# A nanobody against a Collimonas universal stress protein

The target was a universal stress family protein from Collimonas, or possibly one domain of it. The site addressed by the nanobody lay across helices and neighbouring loops, mixing hydrophobic side chains with polar and charged ones.

Target sequence: MLKRILVAIDGSELGNNALRHGCALAKEQGCEIRALYINVDPFLAFPLLGVVYFQREQMLQAAAEQAAGVRAVALKVFDAFELRGDVQILDLQEKGKRVADLIREVSSRWNASVVVMGSHGLQGMQRLMLGSVAEHFLRIADCPVLIMKS

Starting nanobody: EVQLQASGGGFVQPGGSLRLSCAASGYTFSLDNVGWFRQAPGKEREFVSAIINLNRDFTYYADSVKGRFTISRDNSKNTVYLQMNSLRAEDTATYYCAPLDPDGDNDIESLAKYWGQGTQVTVSS

Folding the sequences together gives this model.
Amino acid sequence: MLKRILVAIDGSELGNNALRHGCALAKEQGCEIRALYINVDPFLAFPLLGVVYFQREQMLQAAAEQAAGVRAVALKVFDAFELRGDVQILDLQEKGKRVADLIREVSSRWNASVVVMGSHGLQGMQRLMLGSVAEHFLRIADCPVLIMKS
Amino acid sequence: EVQLQASGGGFVQPGGSLRLSCAASGYTFSLDNVGWFRQAPGKEREFVSAIINLNRDFTYYADSVKGRFTISRDNSKNTVYLQMNSLRAEDTATYYCAPLDPDGDNDIESLAKYWGQGTQVTVSS
């Protein structure tokens, strides 16, 4: 029985569609829903950029603006489904951890019944390829995972 | 496997200009985050320039090319360009482009799987 749906979102259209499907399922089953966005430190994500320190504050501000935009879209999706879902933003600033690790940590601590995510993120991928987050999460997940390809 | 194809290399005199192009081979691929790299004979591959989208575009350049090279993206053609001006003999190398994944590993060894044959730039009088 589904009790808690965790949707990993990233601002991509595929991620937003995953949220819409998660909301539809939550509405139908009467379960709790949470949207999770992992905000990656730009200098952790792009270590080659460490030498261009003059743009650090602008990059951090842009990342914060992106996270705020992702939250706003998720809240609008919840409103459209008449759901009181939770939107969680986590900062990833620790070397050695990946986005999928944090998704697993949240899903485990919240005891998610299912994790919903897109097959890839903002970069876009081949129709049959998984993005790095989905590929990694599928290897480490300890609950059912629903991958949205469209 | 997805490889980005660098093209537009050639022979040019010192002080000349050349524009390289980076496009996905065979499959649709978003070029929101792209890095340019180069390898001269007998040297290690090195970072040249990057364009990163974080709600807006950010551009980065190695010190050796700053002020002379300009990276840009044409979304209508799904192509990233590297405009190289004031070329020097030291810029002679094979140039490569690779996608940068905000959620993945973006060090030079991890990016190797995305490199195609590259494009040769030779600067000589």
């Amino acid at each position: 029985m589904l009790k808690r749906i965790l949707v990993a979102i990233d601002g991509s259209e595929l991620g937003n569609n995953a949220l819409r499907h998660g909301c539809a399922l939550a509405k139908e089953q009467g379960c709790e829903i949470r949207a999770l966005y992992i905000n990656v430190d730009p200098f952790l994500a792009f270590p080659l950029l460490g030498v261009v320190y003059f743009q650090r504050e602008q990059m951090l501000q842009a990342a914060a603006e992106q996270a705020a935009g992702v939250r706003a879209v998720a809240l609008k999706v919840f409103d459209a489904f008449e759901l009181r879902g939770d939107v969680q933003i986590l900062d990833l600033q620790e070397k050695g951890k990946r986005v999928a690790d944090l998704i697993r940590e949240v899903s485990s601590r919240w005891n998610a019944s299912v994790v919903v995510m897109g097959s890839h993120g903002l970069q876009g991928m081949q129709r049959l390829m998984l993005g790095s987050v989905a590929e990694h999460f599928l290897r480490i997940a300890d609950c059912p995972v629903l991958i949205m390809k469209s | 496997e997805v490889q980005l194809q660098a093209s537009g290399g050639g022979f040019v005199q010192p002080g000349g200009s050349l524009r390289l192009s980076c496009a996905a081979s065979g499959y649709t691929f978003s070029l929101d985050n792209v890095g340019w790299f180069r390898q001269a004979p007998g040297k290690e591959r090195e970072f040249v320039s990057a364009i990163i989208n974080l709600n807006r575009d950010f551009t980065y350049y190695a010190d050796s090319v700053k002020g002379r090279f300009t990276i840009s993206r044409d979304n209508s053609k799904n192509t990233v360009y590297l405009q190289m001006n004031s070329l020097r003999a030291e810029d002679t190398a094979t140039y490569y482009c690779a996608p940068l994944d905000p959620d993945g590993d973006n060090d030079i060894e991890s990016l190797a799987k995305y490199w195609g044959q590259g494009t040769q730039v030779t600067v000589s009088s």

All structures and effects on binding described here came from computation rather than experiment. Residues are numbered sequentially along each chain, not by an antibody scheme.

At the start, the binder's CDR2 lay against target Pro42, Phe46, Leu49 and the helix from Gln58 to Gln66. CDR3 reached target Ala45, Phe46, Arg98, Val99 and Ser132, framework aromatics covered Leu48, and CDR1 ran near Gln126. Each candidate was built from and compared with the best design so far, called the template.

## CDR2 and the helical face

The first candidate combined L54F, R56N and D103T, and was predicted to bind far worse. It could not be placed reliably on the target. In the template, binder Leu54 rested on target Pro42 and Met59, Arg56 formed a salt bridge with target Glu65, and Asp103 lay against target Val99 and Val133. Added bulk or lost charge could each have been responsible.

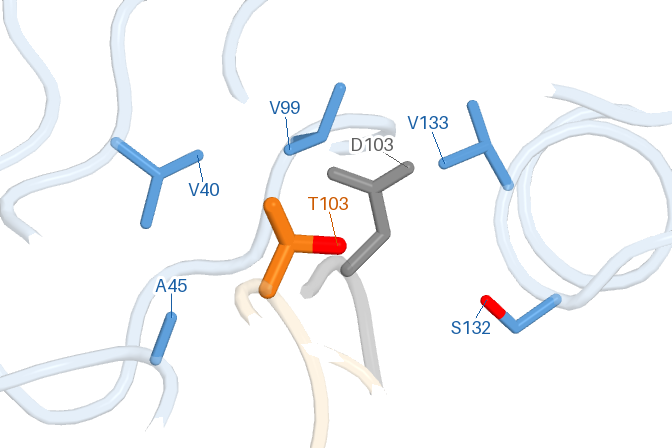
D103T laid onto the template's pose near target Val99, Ser132 and Val133, with the old side chain gray, the new one orange and target residues blue. The close-ups each come from a single predicted structure, whose polar contacts are dashed; the text goes by what most predictions agree on, which may be fewer bonds.

Together, T28I, F29Y, L54F and T59S were expected to weaken the complex. Again no dependable binding geometry emerged. Binder Thr28, Phe29 and Thr59 had only grazed the target, leaving Leu54 as the one substantial contact altered. A rigid ring may have fitted poorly beside target Pro42 and Met59, although L54F was never tested alone.

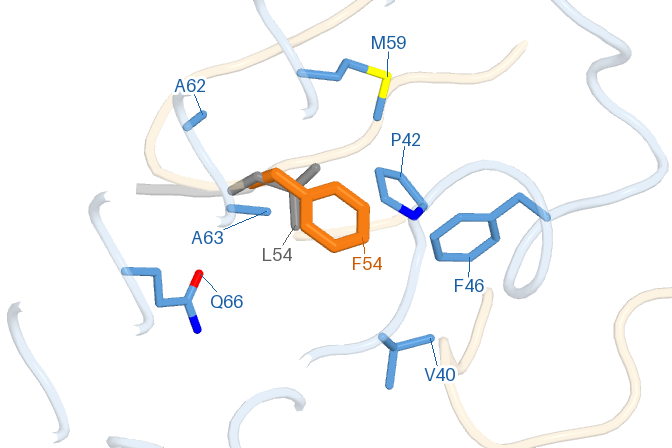
L54F near target Pro42, Phe46 and Met59.

## CDR1 and the stretch around target Gln123

The D32F candidate's predicted grip was tighter than before. Binder Asp32 had made no lasting contact, whereas phenylalanine settled against target Leu122. Covering a leucine with a nonpolar ring plausibly explained the gain, which belonged to this mutation alone. The candidate became the template.

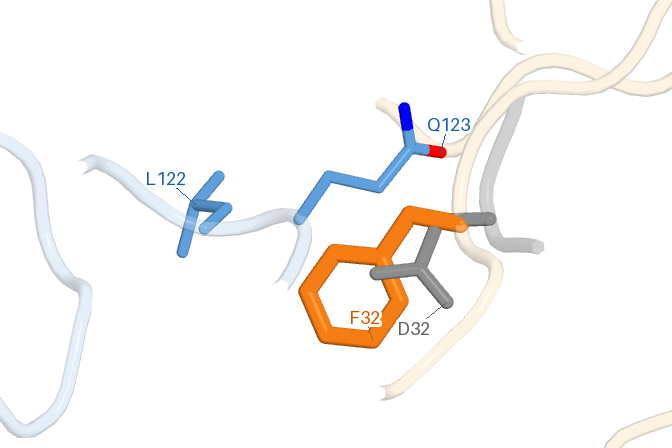
D32F beside target Leu122 and Gln123.

With S30D, I52F and F58Y, the binder ended up with far worse predicted binding. Its position on the target was unresolved. Binder Ser30 had been peripheral, but Ile52 had fitted against target Phe46 and Leu49, and Phe58 against Gln58, Met59 and Ala62. Enlarging both CDR2 side chains may have crowded this largely nonpolar surface.

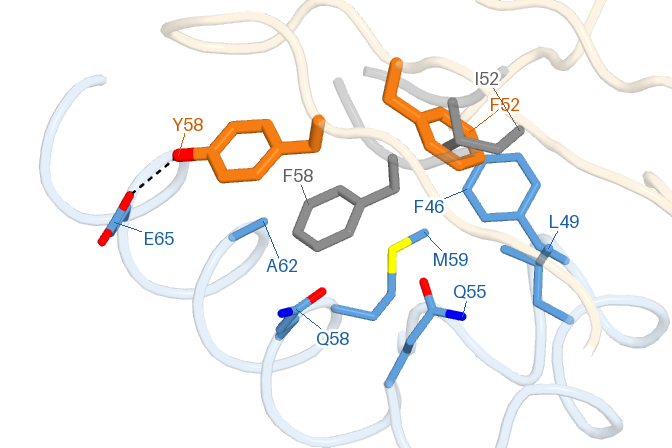
F58Y and I52F among target Phe46, Leu49, Gln58, Met59 and Ala62.

A candidate carrying Y27R, F29W, L31G and L100I was computed to be looser than the template. No trustworthy complex was obtained. Binder Tyr27 had touched target Gln126, Phe29 target Gly124, and Leu100 target Phe46. Binder Leu31 had no stable contact, but glycine there could have made CDR1 more flexible.

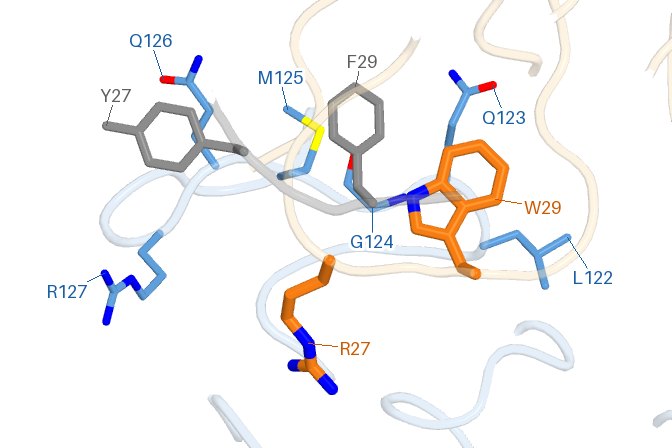
F29W and Y27R laid onto the template's pose along target Leu122 to Arg127.

## CDR3 and its neighbouring loops

When D101E was introduced, predicted binding held steady. Binder Asp101 had hydrogen-bonded to target Ser132. The longer glutamate bonded to and rested on target Gln123 instead, which binder Phe29 now also touched. One polar partner had apparently been exchanged for another of similar value, and the mutation was not kept.

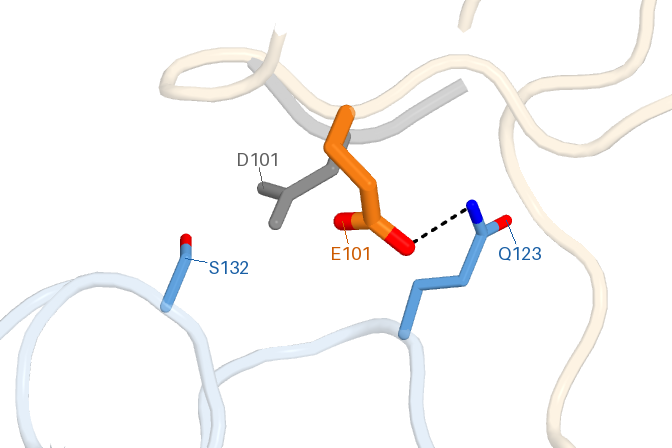
D101E with target Gln123 and Ser132.

For the Y27P, F29L, N33W and F58R candidate, the modelled interface was far poorer. The binder found no well-defined placement. Three mutations remodelled CDR1, where Asn33 had shared a backbone hydrogen bond with target Gln123. The fourth put a charge where binder Phe58 had covered target Met59 and Ala62, probably an unfavorable setting for arginine.

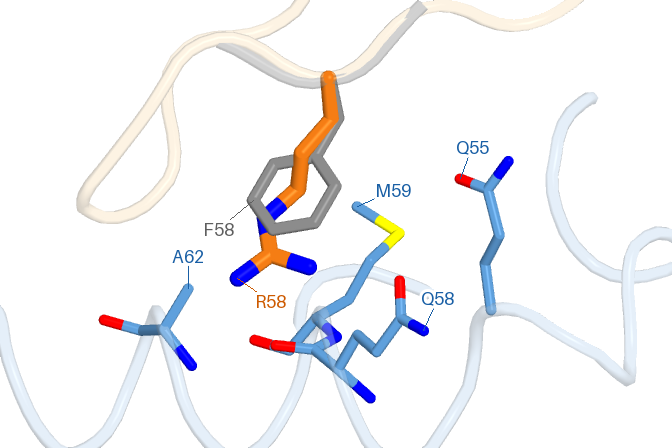
F58R laid onto the template's pose beside target Gln58, Met59 and Ala62.

The combination of Y27S, N55E, P99Q and N106L was expected to weaken the complex greatly. Its structure remained uncertain. Binder Asn55 had hydrogen-bonded to target Glu65, which a glutamate would tend to repel. Binder Asn106 had bonded to the backbone of target Ala45, as a leucine side chain cannot. The changes at Tyr27 and Pro99 may also have disturbed the loops.

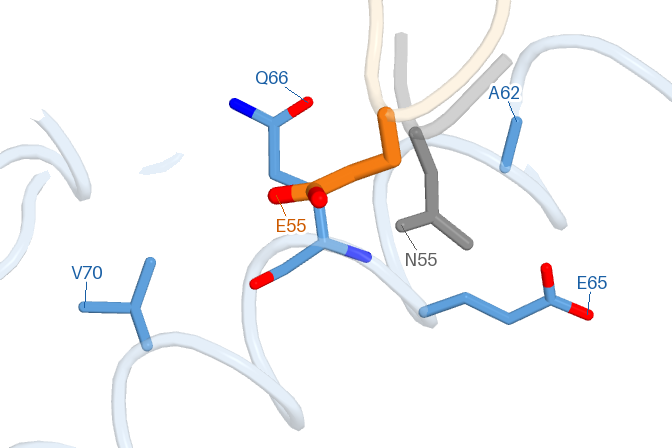
N55E laid onto the template's pose near target Ala62, Glu65 and Gln66.

The grip of the S30Y, I52M and D103Q candidate was predicted to be looser. Binder Tyr30 remained marginal, and Met52 kept isoleucine's partners, target Phe46 and Leu49. The clearest change lay in CDR3. Binder Gln103 still touched target Val99 and bonded to the backbone of Ile38, but gave up Val133 and the backbone hydrogen bond with Arg98. The shorter aspartate may have suited that space better.

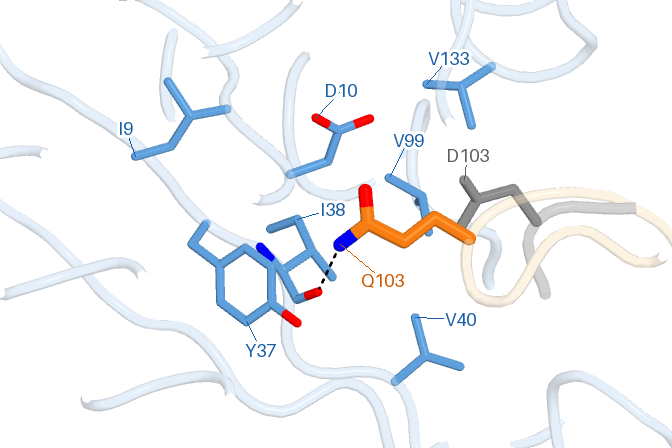
D103Q near target Ile38, Val99 and Val133.

After F32N, I52N, N53F and P102M, the binder was modelled as binding worse. Binder Asn32 only brushed target Leu122, Asn52 kept Phe46 but lost Leu49, and Tyr60 left target Gln55. Binder Phe53 stayed peripheral, while Met102 added target Ala45 to proline's contact with Phe46. Replacing two hydrophobic side chains with amides probably cost more than that addition returned.

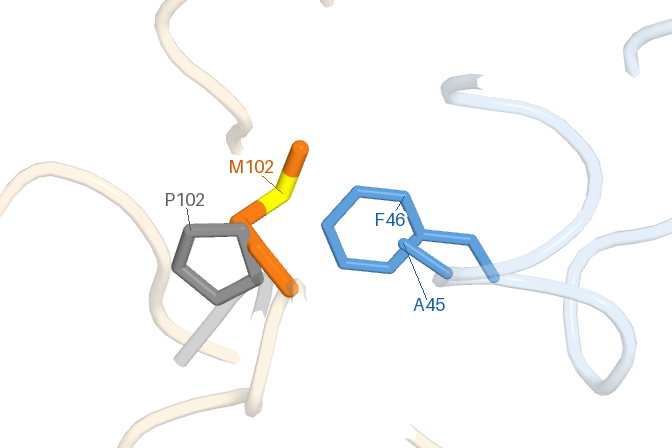
P102M against target Ala45 and Phe46.

## Binder position 54 and its surroundings

The T28S, A50M and L54I candidate was computed to be tighter than the template. Binder Ile54 retained target Pro42 and Met59 and added Ala62 and Ala63, suggesting that branching closer to the backbone suited the helix surface. Binder Met50 reached target Leu48 and Leu49, where alanine had scarcely made contact. In CDR1, Ser28 skimmed target Gly124 to Gln126, and Phe29 gained Gln123. All three mutations were carried forward, with their individual shares unknown.

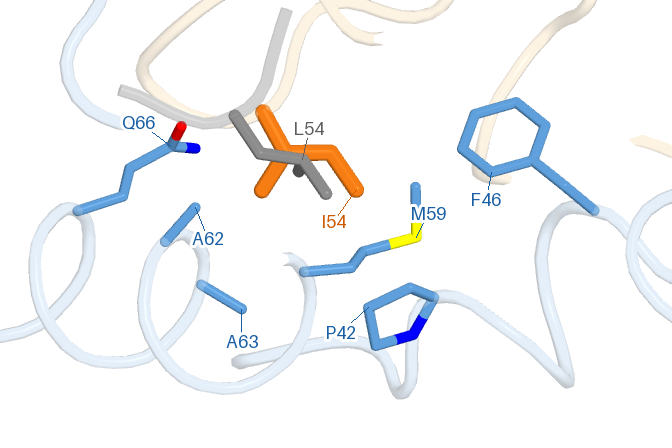
L54I among target Pro42, Met59, Ala62 and Ala63.

When I54T, F58G and D105G entered this template, predicted binding declined sharply. Binder Thr54 abandoned the hydrophobic patch for target Gln66, Gly58 had no ring to cover the helix, and Gly105 lost the salt bridge to target Arg98. The binder shifted, and CDR1 let go of target Gln123. New contacts from binder Met50, Asn55 and Thr59 evidently did not compensate.

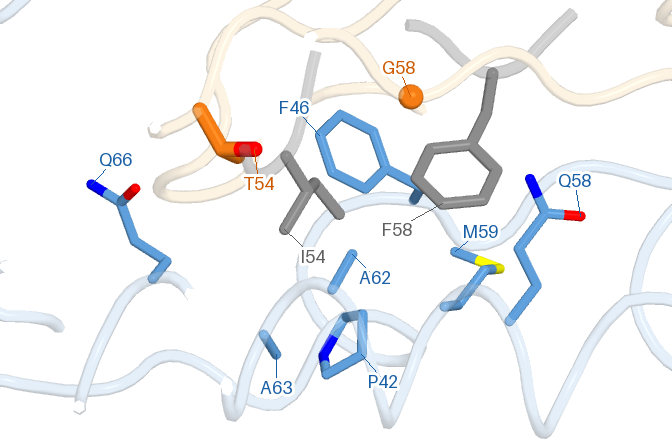
I54T and F58G near target Pro42, Gln58, Met59, Ala62 and Gln66.

For the S28T, F32D and I54L candidate, the interface was predicted to be far weaker. These reversions left Met50 as the only difference from the start. Binder Asp32 lost target Leu122 and Gln123, Leu54 lost Ala62 and Ala63, and Thr28 fell out of contact. Binder Phe29 and Asn55 also lost packing. Met50 alone therefore did not sustain the earlier gains.

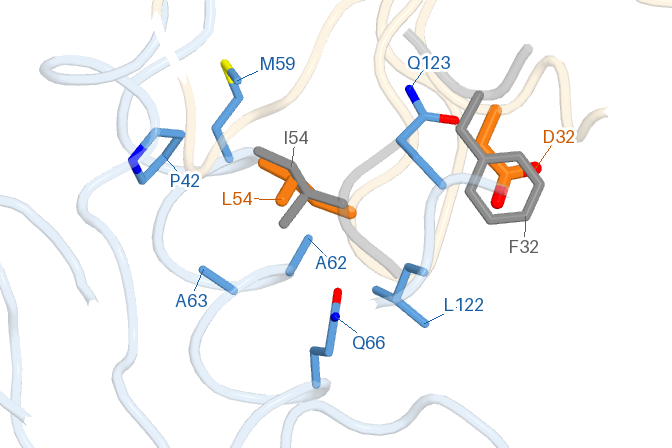
I54L and F32D with target Pro42, Met59, Ala62, Ala63, Leu122 and Gln123.

Together, S28G, F32W, I54P and F58L were expected to destabilize the complex severely. No reliable arrangement was found. Proline could have distorted CDR2 at its contact with target Pro42 and Met59, while leucine removed the neighbouring ring. In CDR1, glycine added flexibility and tryptophan added bulk beside target Leu122. These effects could not be separated.

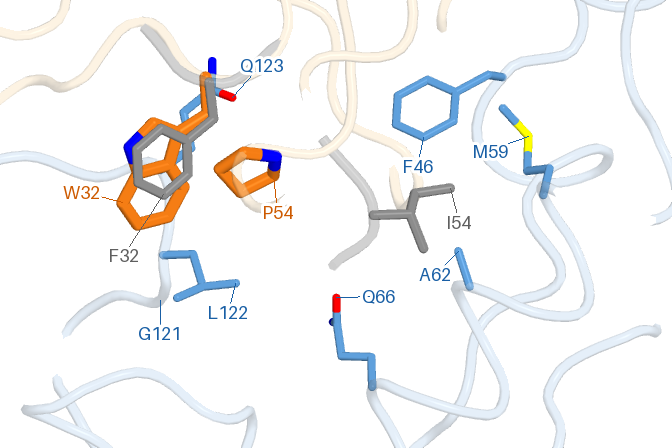
I54P and F32W laid onto the template's pose near target Met59, Ala62, Leu122 and Gln123.

## The CDR3 tip and the polar edge of CDR2

With F32I, D101E, N106W and D107T, the predicted grip was tighter than before. Binder Trp106 traded a hydrogen bond to the backbone of target Ala45 for broad contact with Ala45, Phe46 and Leu49. Binder Thr107 met target Leu48, and Glu101 kept the bond to target Ser132 while adding a salt bridge to Arg98. Framework Phe37 and Phe47 gained target Leu49, and Phe47 also reached Val51.

There were losses too. Binder Ile32 had no persistent contact, Met50 left target Leu48, and Ile52 left Phe46 and Leu49. Since D101E alone had been neutral in an earlier template, its value may have depended on its neighbours. All four mutations passed into the template.

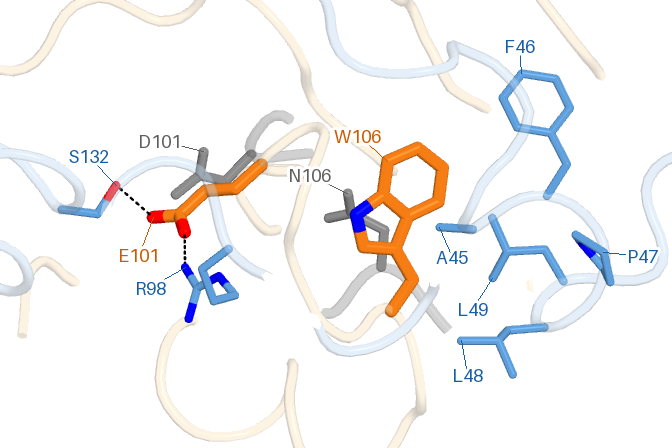
N106W and D101E with target Ala45, Phe46, Leu49, Arg98 and Ser132.

With Y27E, N53Y and F58Y, the binder ended up binding far worse in the model. Binder Glu27 remained marginal and Tyr53 gained target Leu122, but Tyr58 kept only Ala62, losing Gln58 and Met59. The binder moved, separating its Asn55 from target Gln66 and its Phe47 from Leu49. Either new tyrosine could have displaced CDR2.

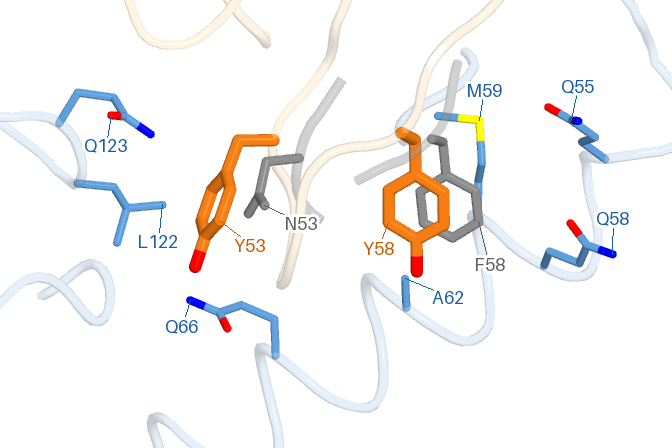
F58Y and N53Y near target Gln58, Met59, Ala62, Gln66 and Leu122.

The N55L candidate was computed to be far looser than the template. It had no convincing placement on the target. Binder Asn55 had touched target Ala62 and Gln66, with a hydrogen bond to Glu65 and a backbone one with Gln66. Leucine is similar in size but lacks the amide, so this isolated mutation suggested that the position needed asparagine's hydrogen bonding or its backbone preferences.

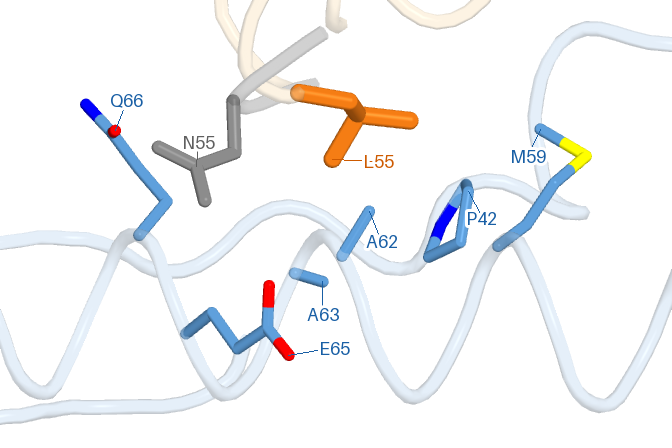
N55L beside target Ala62, Glu65 and Gln66.

When M50N, N55S and D103E were introduced, predicted binding declined. Binder Asn50 gave up methionine's packing on target Phe46, Leu49 and Val51. Binder Ser55, though polar, kept only target Ala62 and lost the hydrogen bonds. Binder Glu103 stayed against target Arg98 and Val99 and gained a backbone bond with Ala45, but lost aspartate's salt bridge to Arg98. Framework contacts also receded, and new packing on target Phe46 apparently did not make up the difference.

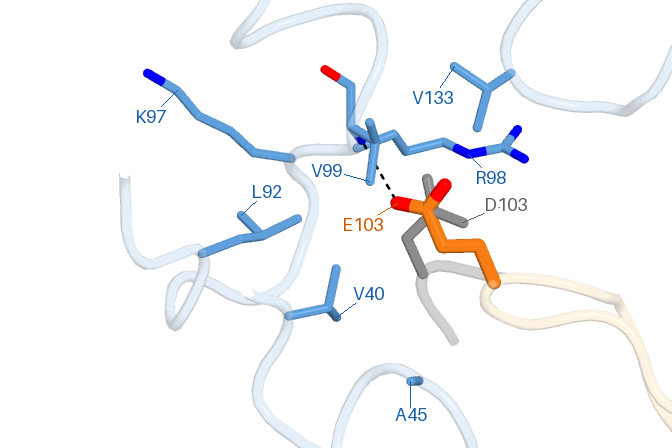
D103E near target Ala45, Arg98 and Val99.

## What this target wants from a binder

The best design carried T28S, D32I, A50M, L54I, D101E, N106W and D107T relative to the start. It was predicted to bind far better than the starting nanobody, with moderate confidence in the modelled interface.

Final nanobody: EVQLQASGGGFVQPGGSLRLSCAASGYSFSLINVGWFRQAPGKEREFVSMIININRDFTYYADSVKGRFTISRDNSKNTVYLQMNSLRAEDTATYYCAPLEPDGDWTIESLAKYWGQGTQVTVSS

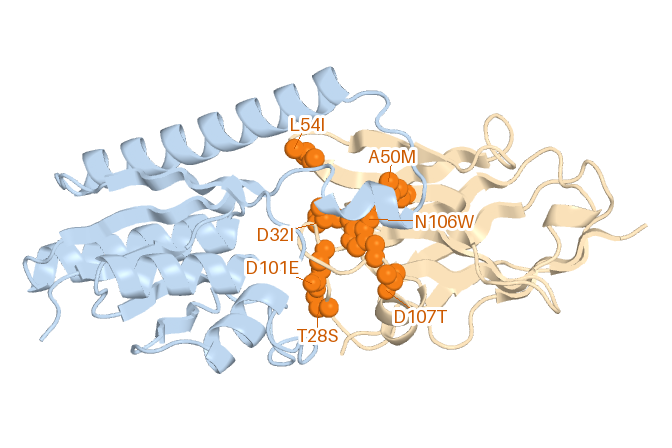
The final complex, with the target pale blue, the binder pale orange and side chains that differ from the start as orange spheres.

The predictions favored broad nonpolar cover over target Ala45, Phe46, Leu48, Leu49 and Val51, supplied by binder Met50, Trp106, Thr107 and framework Phe37, Phe47 and Tyr60. Against target Pro42, Met59, Ala62 and Ala63, they favored a branched aliphatic side chain, isoleucine, at binder position 54, with phenylalanine beside it at 58.

At the polar edges, they favored binder Asn55 facing target Glu65 and Gln66, and acidic Glu101 and Asp103 near target Arg98. Phenylalanine at binder position 32 helped by itself, apparently through target Leu122, but the best design did without that contact.

The clearest change to avoid was leucine at binder position 55. Evidence from combined mutations also argued against glutamate or serine there, replacing Phe58 or Asp103, asparagine at 50 or 52, and phenylalanine, proline or threonine at 54.